Side-chain substitutions in a minibinder designed against a RelE/ParE family toxin

The target was a type II toxin-antitoxin system RelE/ParE family toxin from Enterobacterales.

Target sequence: MACYKLTEDAREDLREIKGFSLKQFGGLVARDYLAGMRVTLQHLAEMPHMGTDEAEDLLPGVWSFPYMSHAIYYRVVTEGITVIGIIHQSRLPRRLLNRER

Starting minibinder sequence: MSSKELKEKAIELLEKFIKEIEELKKNGASKDEIKKKLKKMKKELKKIFKKLAELGMPDYKVSNAISLLKFSEENPDANFDLVKRIFEEILEQ

Folding the sequences together gives this model.
């Protein structure tokens, strides 16, 4: 069964998103935002090429998919995907250049 | 006109188009012919998802559905049973 995994850096991104959403919008909005993200990650694990290939513009082997105000960055693996970053759309994804492949 | 009726229409159209695409494949149709059908599927379903968005469907569901339609148009060899299942999951909520 296809599944998704998060690198430690991507887990930290999620923690930051959860904390920010909680502070700005409250627990219900934050919970719904994260629940929708989990559904999206599962769909990407099942159909990884649904996203955009970022090899030319960012890093070889990296794909992206938009989710609300964020972009999900991931690599395709045999069993699904590995999420390497979840970056707010207003920020440049330069943070990914120093992360695990 | 209702959200429920629009979702039912979306499923009916999806099933119709996928059957037509599978028949085209069985009959040896060209990739261009299949892509034309996929482009029509995208146009028709996008209209319904835009109406569902106006009726309150969560933004991420609409965005994911549109992304899946774009993927389908570009990939005539895709697993359309899986595509259908993902669409149905988007519509179930």
């Amino acid at each position: 069964m296809a599944c998704y995994k998060l690198t430690e850096d991507a887990r930290e991104d999620l923690r930051e998103i959860k904390g920010f959403s909680l502070k700005q919008f409250g627990g219900l909005v934050a919970r719904d935002y994260l629940a929708g993200m989990r559904v999206t990650l599962q769909h990407l694990a099942e159909m990884p090429h649904m996203g955009t290939d970022e090899a030319e513009d960012l890093l070889p082997g990296v794909w992206s998919f938009p989710y609300m105000s964020h972009a999900i960055y991931y690599r395709v693996v045999t069993e699904g995907i590995t999420v390497i970053g979840i970056i707010h759309q207003s920020r440049l994804p330069r943070r990914l250049l120093n992360r695990e492949r | 006109m209702s959200s429920k009726e629009l979702k039912e229409k979306a499923i009916e159209l999806l099933e119709k188009f996928i059957k037509e695409i599978e028949e085209l494949k069985k009959n040896g149709a060209s990739k261009d012919e299949i892509k034309k059908k996929l482009k029509k599927m995208k146009k028709e379903l996008k209209k319904i998802f835009k109406k569902l968005a106006e009726l309150g469907m969560p933004d991420y569901k609409v965005s994911n559905a549109i992304s899946l339609l774009k993927f389908s148009e570009e990939n005539p060899d895709a697993n359309f049973d899986l595509v259908k299942r993902i669409f149905e999951e988007i519509l179930e909520q």

Every structure and every outcome described here was predicted by computation, and none was measured.

The first trial combined two substitutions in the binder, F71Y in helix 3 and I86T in helix 4, and computed binding went down. Phe71 had rested against the target's loop residues Met47, His49 and Met50, and tyrosine kept the same partners. Ile86 had lain against the target's His43 and Met47, whereas the smaller, more polar threonine reached only His43, although the binder's Leu68 picked up a contact with Met47. Either the lost nonpolar surface or a hydroxyl brought close to the methionines could have been responsible. The starting design remained the current lead.

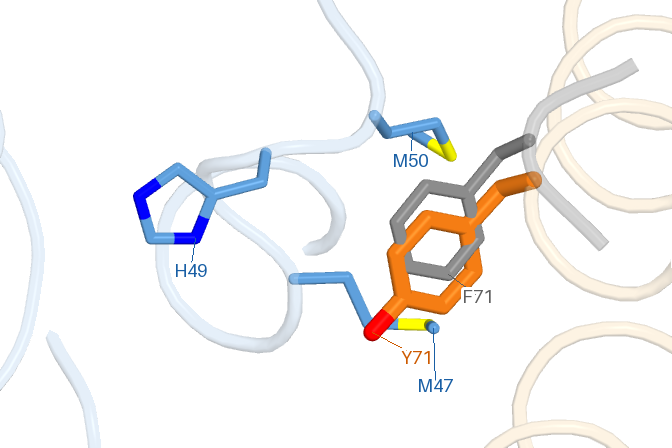
F71Y is shown with the old side chain in gray, the new one in orange and the target's Met47, His49 and Met50 in blue. Only one of the repeated predictions is pictured each time, with dashes for its possible hydrogen bonds; the description keeps to bonds found in a majority of the models.

The second trial made L68Y in helix 3, and computed binding went down sharply. Leu68 had sat against the target's Met50, but with tyrosine the binder could no longer be placed reliably on the target. A long, rigid ring may have been too bulky for this spot, although there were no dependable new contacts to confirm it. The substitution was dropped.

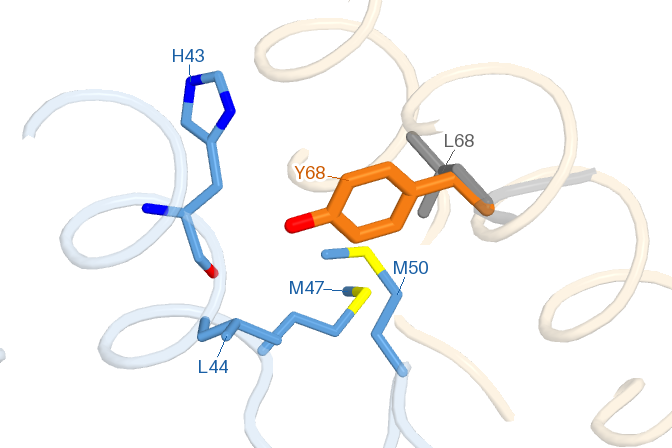
The L68Y variant is laid onto the earlier design's pose, near the target's His43, Leu44, Met47 and Met50.

With I86M, in the third trial, computed binding went down by a wide margin. The isoleucine had touched the target's His43 and Met47, and the methionine variant yielded no trustworthy arrangement of the complex. Methionine is also nonpolar, but it is longer, unbranched and more flexible, so the site seemed to depend on shape as well as hydrophobicity. Ile86 was retained.

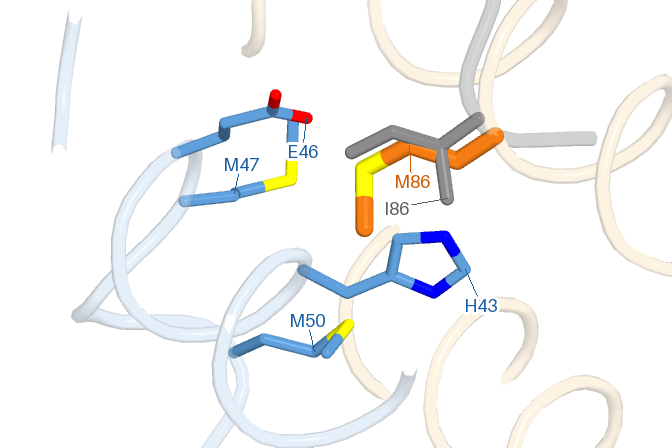
I86M is shown with the target's His43, Glu46, Met47 and Met50.

The fourth trial introduced Y60S in helix 3, and computed binding went down steeply. Tyr60 had covered the target's Gly36, Tyr67 and Met68, and with serine the position of the binder became uncertain. Because glycine has no side chain, it leaves room on a helix surface for a broad ring to lie close to the backbone. Serine presumably could not fill that space, and the tyrosine stayed.

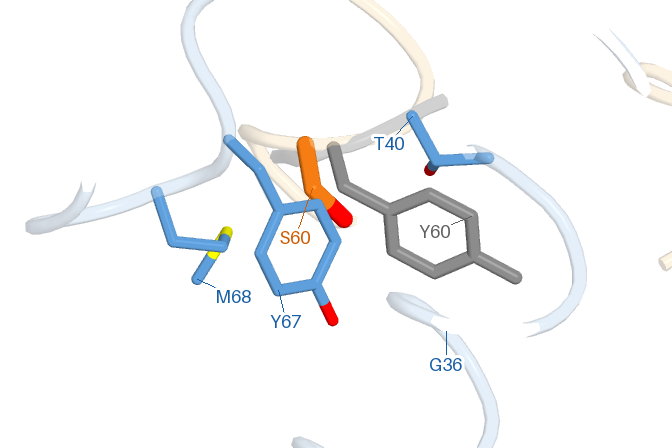
The Y60S variant is superimposed on the earlier design's pose, with the target's Gly36, Thr40, Tyr67 and Met68.

In the fifth trial, L82V shortened a side chain in helix 4, and computed binding went up. Leu82 had contacted the target's Glu46 and Met47, while valine in this model touched only Met47. The compact side chain may have let the helix settle more comfortably against the target, but the contacts alone did not explain the gain. This variant became the current lead.

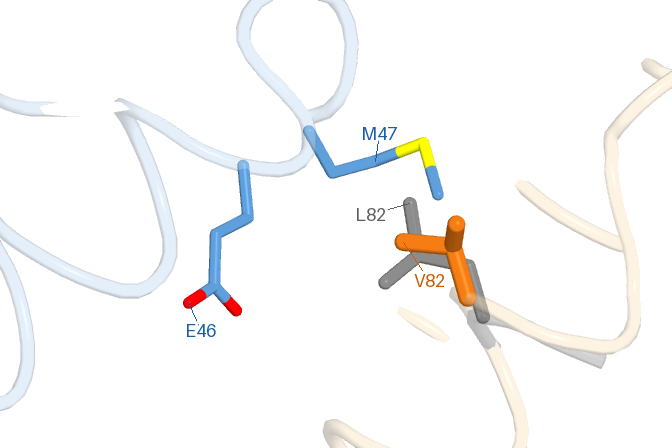
L82V is shown beside the target's Glu46 and Met47.

The sixth trial, Q93E, left computed binding essentially unchanged. Neither glutamine nor glutamate at the binder's C-terminus made a lasting contact with the target, so the added negative charge apparently had little to act on. The current lead kept Gln93.

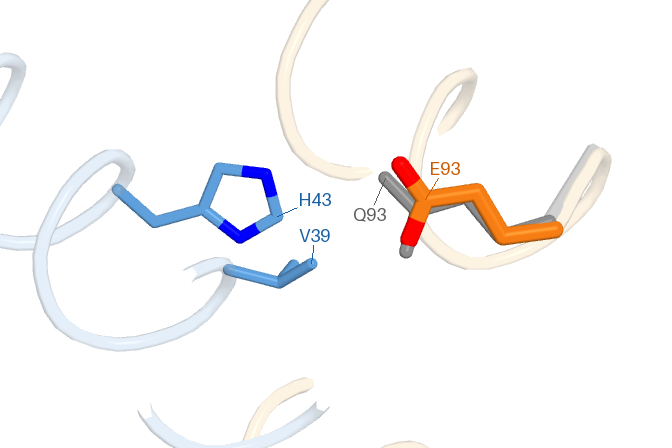
Q93E is shown with the target's Val39 and His43.

Computed binding went down markedly in the seventh trial, which placed N79L in the loop preceding helix 4. Asn79 had only grazed the target's Met47, yet the leucine variant had no well-defined position on the target. So faint a contact did not account for the loss. Asparagine often stabilizes turns through local hydrogen bonds and backbone angles that suit leucine poorly, so it may have helped to position the helix. It was left in place.

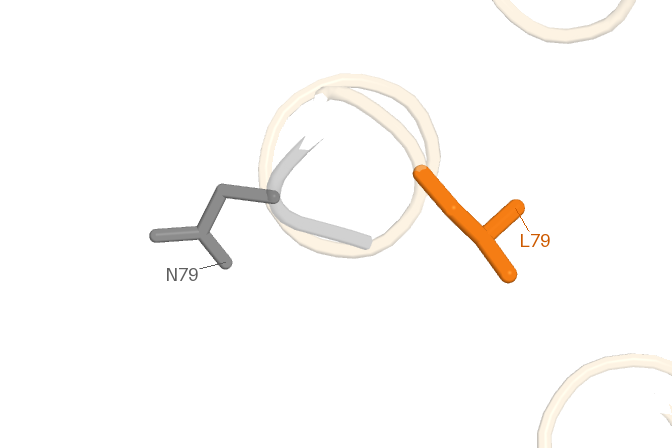
The N79L variant is laid onto the earlier design's pose, with no target residue close enough to be drawn.

The eighth trial paired V82E with E89H, both in helix 4, and computed binding went down a long way. Glu82 preserved the valine's contact with the target's Met47 but brought a negative charge close to the target's Glu46. His89 kept the hydrogen bond that Glu89 had made to the target's His43, also leaned against that residue, and removed the binder's earlier negative charge near Glu46. Elsewhere, the binder's Leu68 gained a contact with the target's Met50. Repulsion at position 82 was a plausible cause of the loss, but the two effects could not be separated, and neither substitution was adopted.

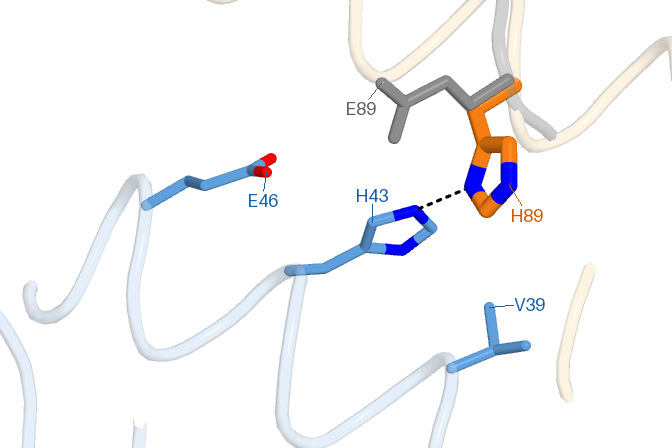
E89H is shown among the target's Val39, His43 and Glu46.

In the ninth trial, L68M, computed binding went down. In the current lead, Leu68 only brushed the target's Met47 and Met50. The new methionine met Met47 more fully, and the binder's Glu89 no longer lay close to the target's Glu46. Both changes looked helpful, so the contacts did not explain the result. Taken with the tyrosine variant, it suggested that longer side chains fitted position 68 poorly, and the leucine was kept.

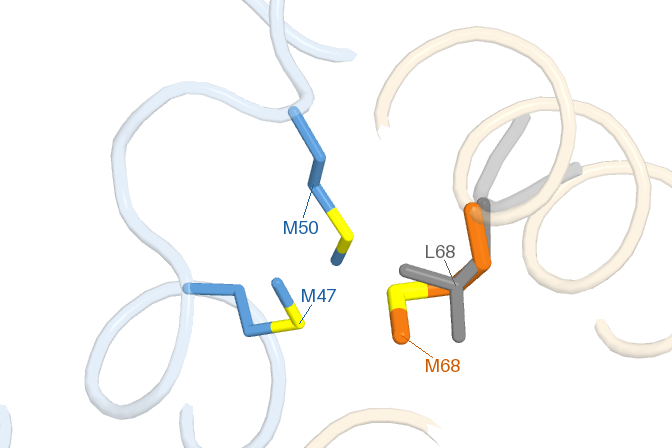
L68M is shown next to the target's Met47 and Met50.

The tenth trial made Y60L, and computed binding went down heavily. The tyrosine had spanned the target's Gly36, Tyr67 and Met68, whereas leucine, like serine before it, gave no dependable model of the complex. Nonpolar character alone was evidently insufficient, which pointed to a need for the reach and flat face of an aromatic ring. The current lead was unaltered.

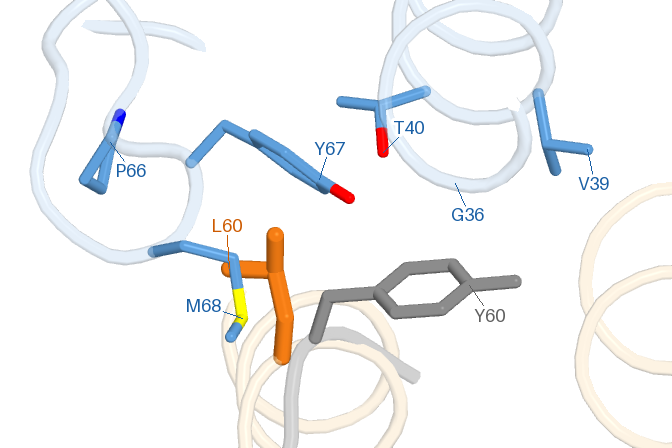
The Y60L variant is set onto the earlier design's pose, with the target's Gly36, Val39, Thr40, Pro66, Tyr67 and Met68.

Under I86L, the eleventh trial, computed binding went down sharply. Ile86 in the current lead touched only the target's His43, while leucine also reached Glu46 and Met47, so the wider contact brought no benefit. The two residues are isomers, with isoleucine branching nearer the backbone, and moving that bulk outward may have disturbed the seating of helix 4. The substitution was not carried forward.

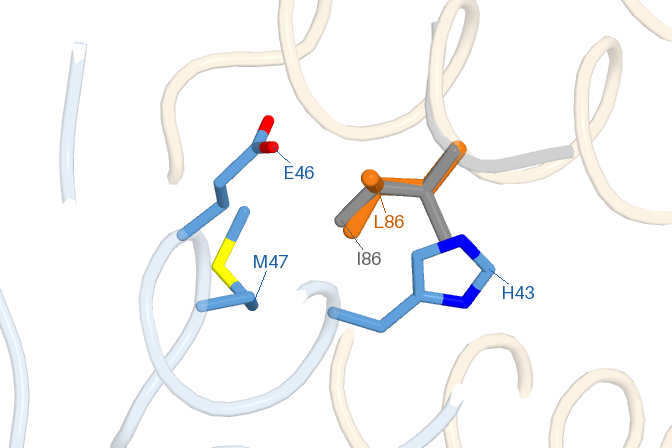
I86L is shown against the target's His43, Glu46 and Met47.

The twelfth trial introduced S67H in helix 3, and computed binding went up. The binder's Ser67 had touched Phe65 on a strand of the target. Histidine held that contact and extended it to the neighboring Pro66, while the binder's Leu68 closed against the target's Met50. An imidazole ring offers much more surface to phenylalanine and proline rings than serine does, which probably contributed to the gain. The variant, now carrying L82V and S67H, became the current lead.

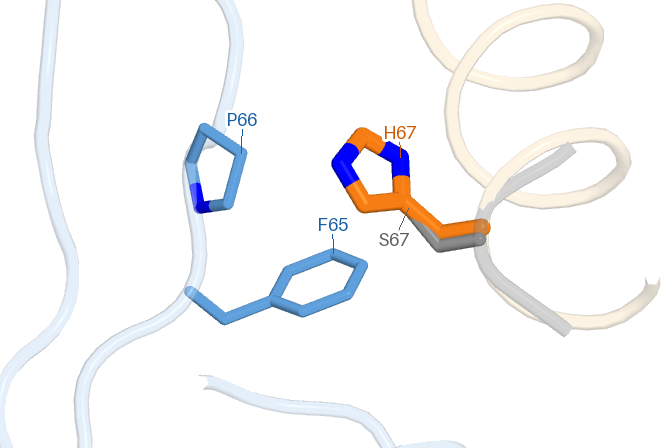
S67H is shown with the target's Phe65 and Pro66.

In the thirteenth trial, Y60W and L68V were made together in helix 3, and computed binding went up. Trp60 covered the same target residues as Tyr60 had in the current lead, namely Gly36, Val39, Tyr67 and Met68, but with a larger ring system. Val68 touched the target's Met47 where leucine had touched Met50. Elsewhere, the binder's Asn64 gained a hydrogen bond to the target's His43, Ile90 came against the same histidine, and Ile86 regained the target's Met47, which Val82 lost. These shifts suggested a small reseating of the binder. A broad aromatic at position 60 and a short side chain at 68 both agreed with earlier trials, but neither could be credited alone. Both entered the current lead.

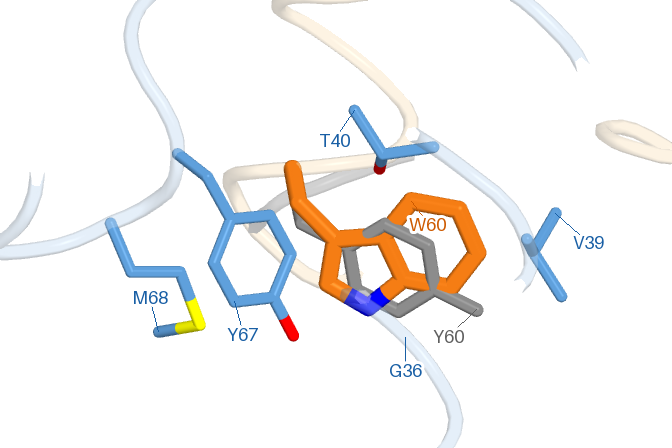
Y60W is shown with the target's Gly36, Val39, Thr40, Tyr67 and Met68.

The fourteenth trial made I86W, and computed binding went down steeply. Tryptophan kept the isoleucine's contacts with the target's His43 and Met47 and added Met50. The binder's Asn64, however, lost its hydrogen bond to His43, Val82 shifted from the target's Glu46 to Met47, and Asp59 came against the target's Met68. The large ring seemed to have pushed the interface out of its previous fit. As with methionine and leucine, another nonpolar shape had not substituted for isoleucine, which was retained.

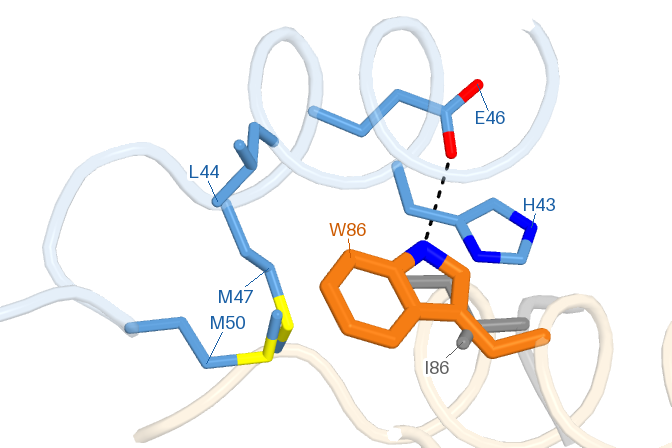
I86W is shown among the target's His43, Leu44, Glu46, Met47 and Met50.

Computed binding held roughly steady in the fifteenth trial, R85H in helix 4. Arg85 had formed a salt bridge with the target's Glu46, which the shorter histidine scarcely reached. The bridge therefore appeared to contribute little, as is common for charge pairs that compete with water. The current lead kept its arginine.

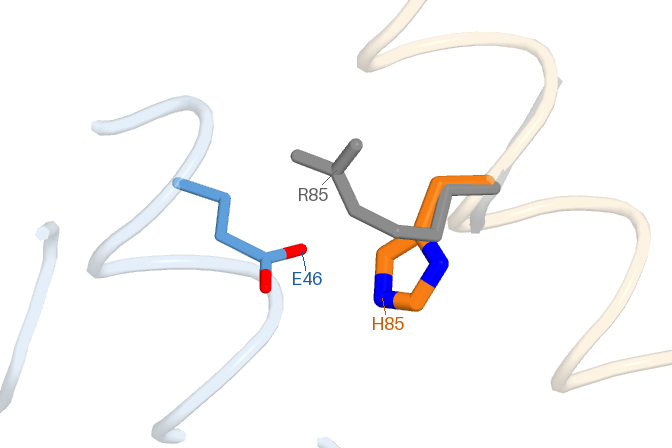
R85H is shown beside the target's Glu46.

The sixteenth trial, E89D, made no appreciable difference to computed binding. Although one methylene group shorter, aspartate kept the glutamate's hydrogen bond to the target's His43, so either carboxylate seemed able to serve. Glu89 stayed.

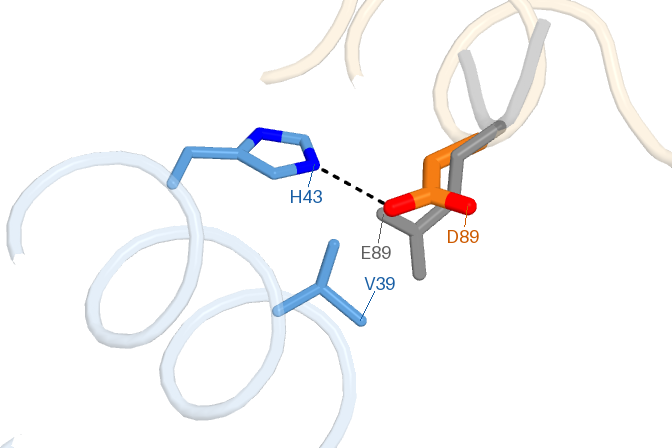
E89D is shown near the target's Val39 and His43.

In the seventeenth trial, I90V near the end of helix 4, computed binding stayed about level. Ile90 had rested on the target's His43, which valine only skimmed, and the binder's Ile86 lost its contact with the target's Met47. These losses were apparently tolerated, but the substitution offered no advantage and was not kept.

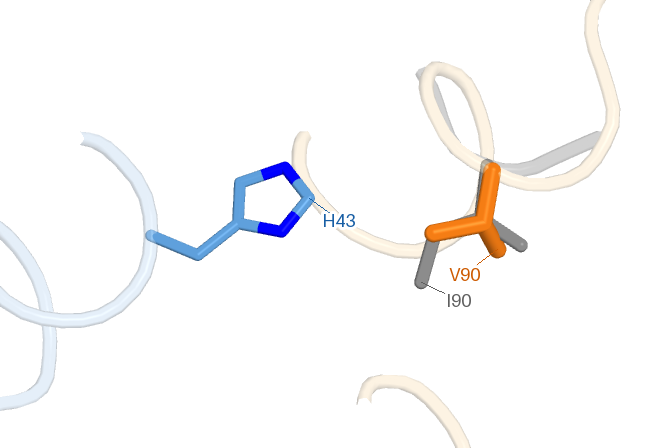
I90V is shown with the target's His43.

The best design overall was thus the one from the thirteenth trial, carrying Y60W, S67H, L68V and L82V. Its computed binding had gone up greatly from the start, and its interface was predicted with confidence.

Final minibinder sequence: MSSKELKEKAIELLEKFIKEIEELKKNGASKDEIKKKLKKMKKELKKIFKKLAELGMPDWKVSNAIHVLKFSEENPDANFDVVKRIFEEILEQ

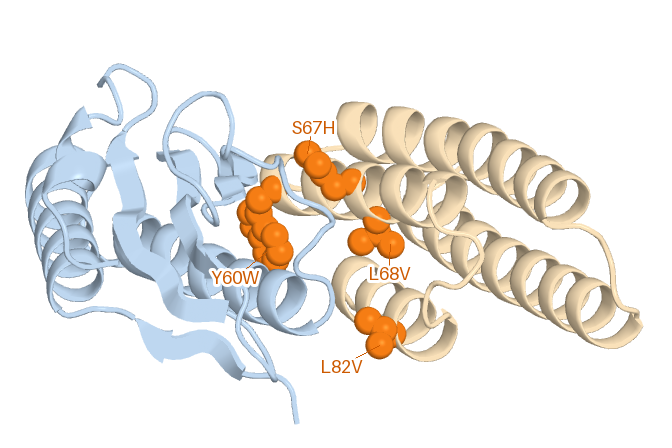
The whole final complex is shown with the target in pale blue, the binder in pale orange and the side chains that differ from the start as orange spheres.

Taken together, the predictions favored a binder that met this target with rings and compact nonpolar side chains from helices 3 and 4. On helix 3, they favored a large aromatic at position 60 over the target's Gly36, Val39, Tyr67 and Met68, and histidine at 67 against the target's Phe65 and Pro66. Valine at 68 and phenylalanine at 71 faced the target's loop around Met47, although neither was tested in isolation. The binder's Asn64, never varied, hydrogen-bonded to the target's Thr40 and His43. On helix 4, the predictions favored valine at 82, beside the target's Glu46 and Met47, and specifically isoleucine at 86, against His43 and Met47. Positions 85, 89, 90 and 93 tolerated the single substitutions tried.

The predictions argued against small or aliphatic residues at 60, long or bulky ones at 68, replacement of Ile86, and leucine in place of the loop's Asn79. Less certainly, they also disfavored a negative charge at 82, next to the target's Glu46. Additional contacts did not reliably raise computed binding, and the fit of each side chain appeared to matter more.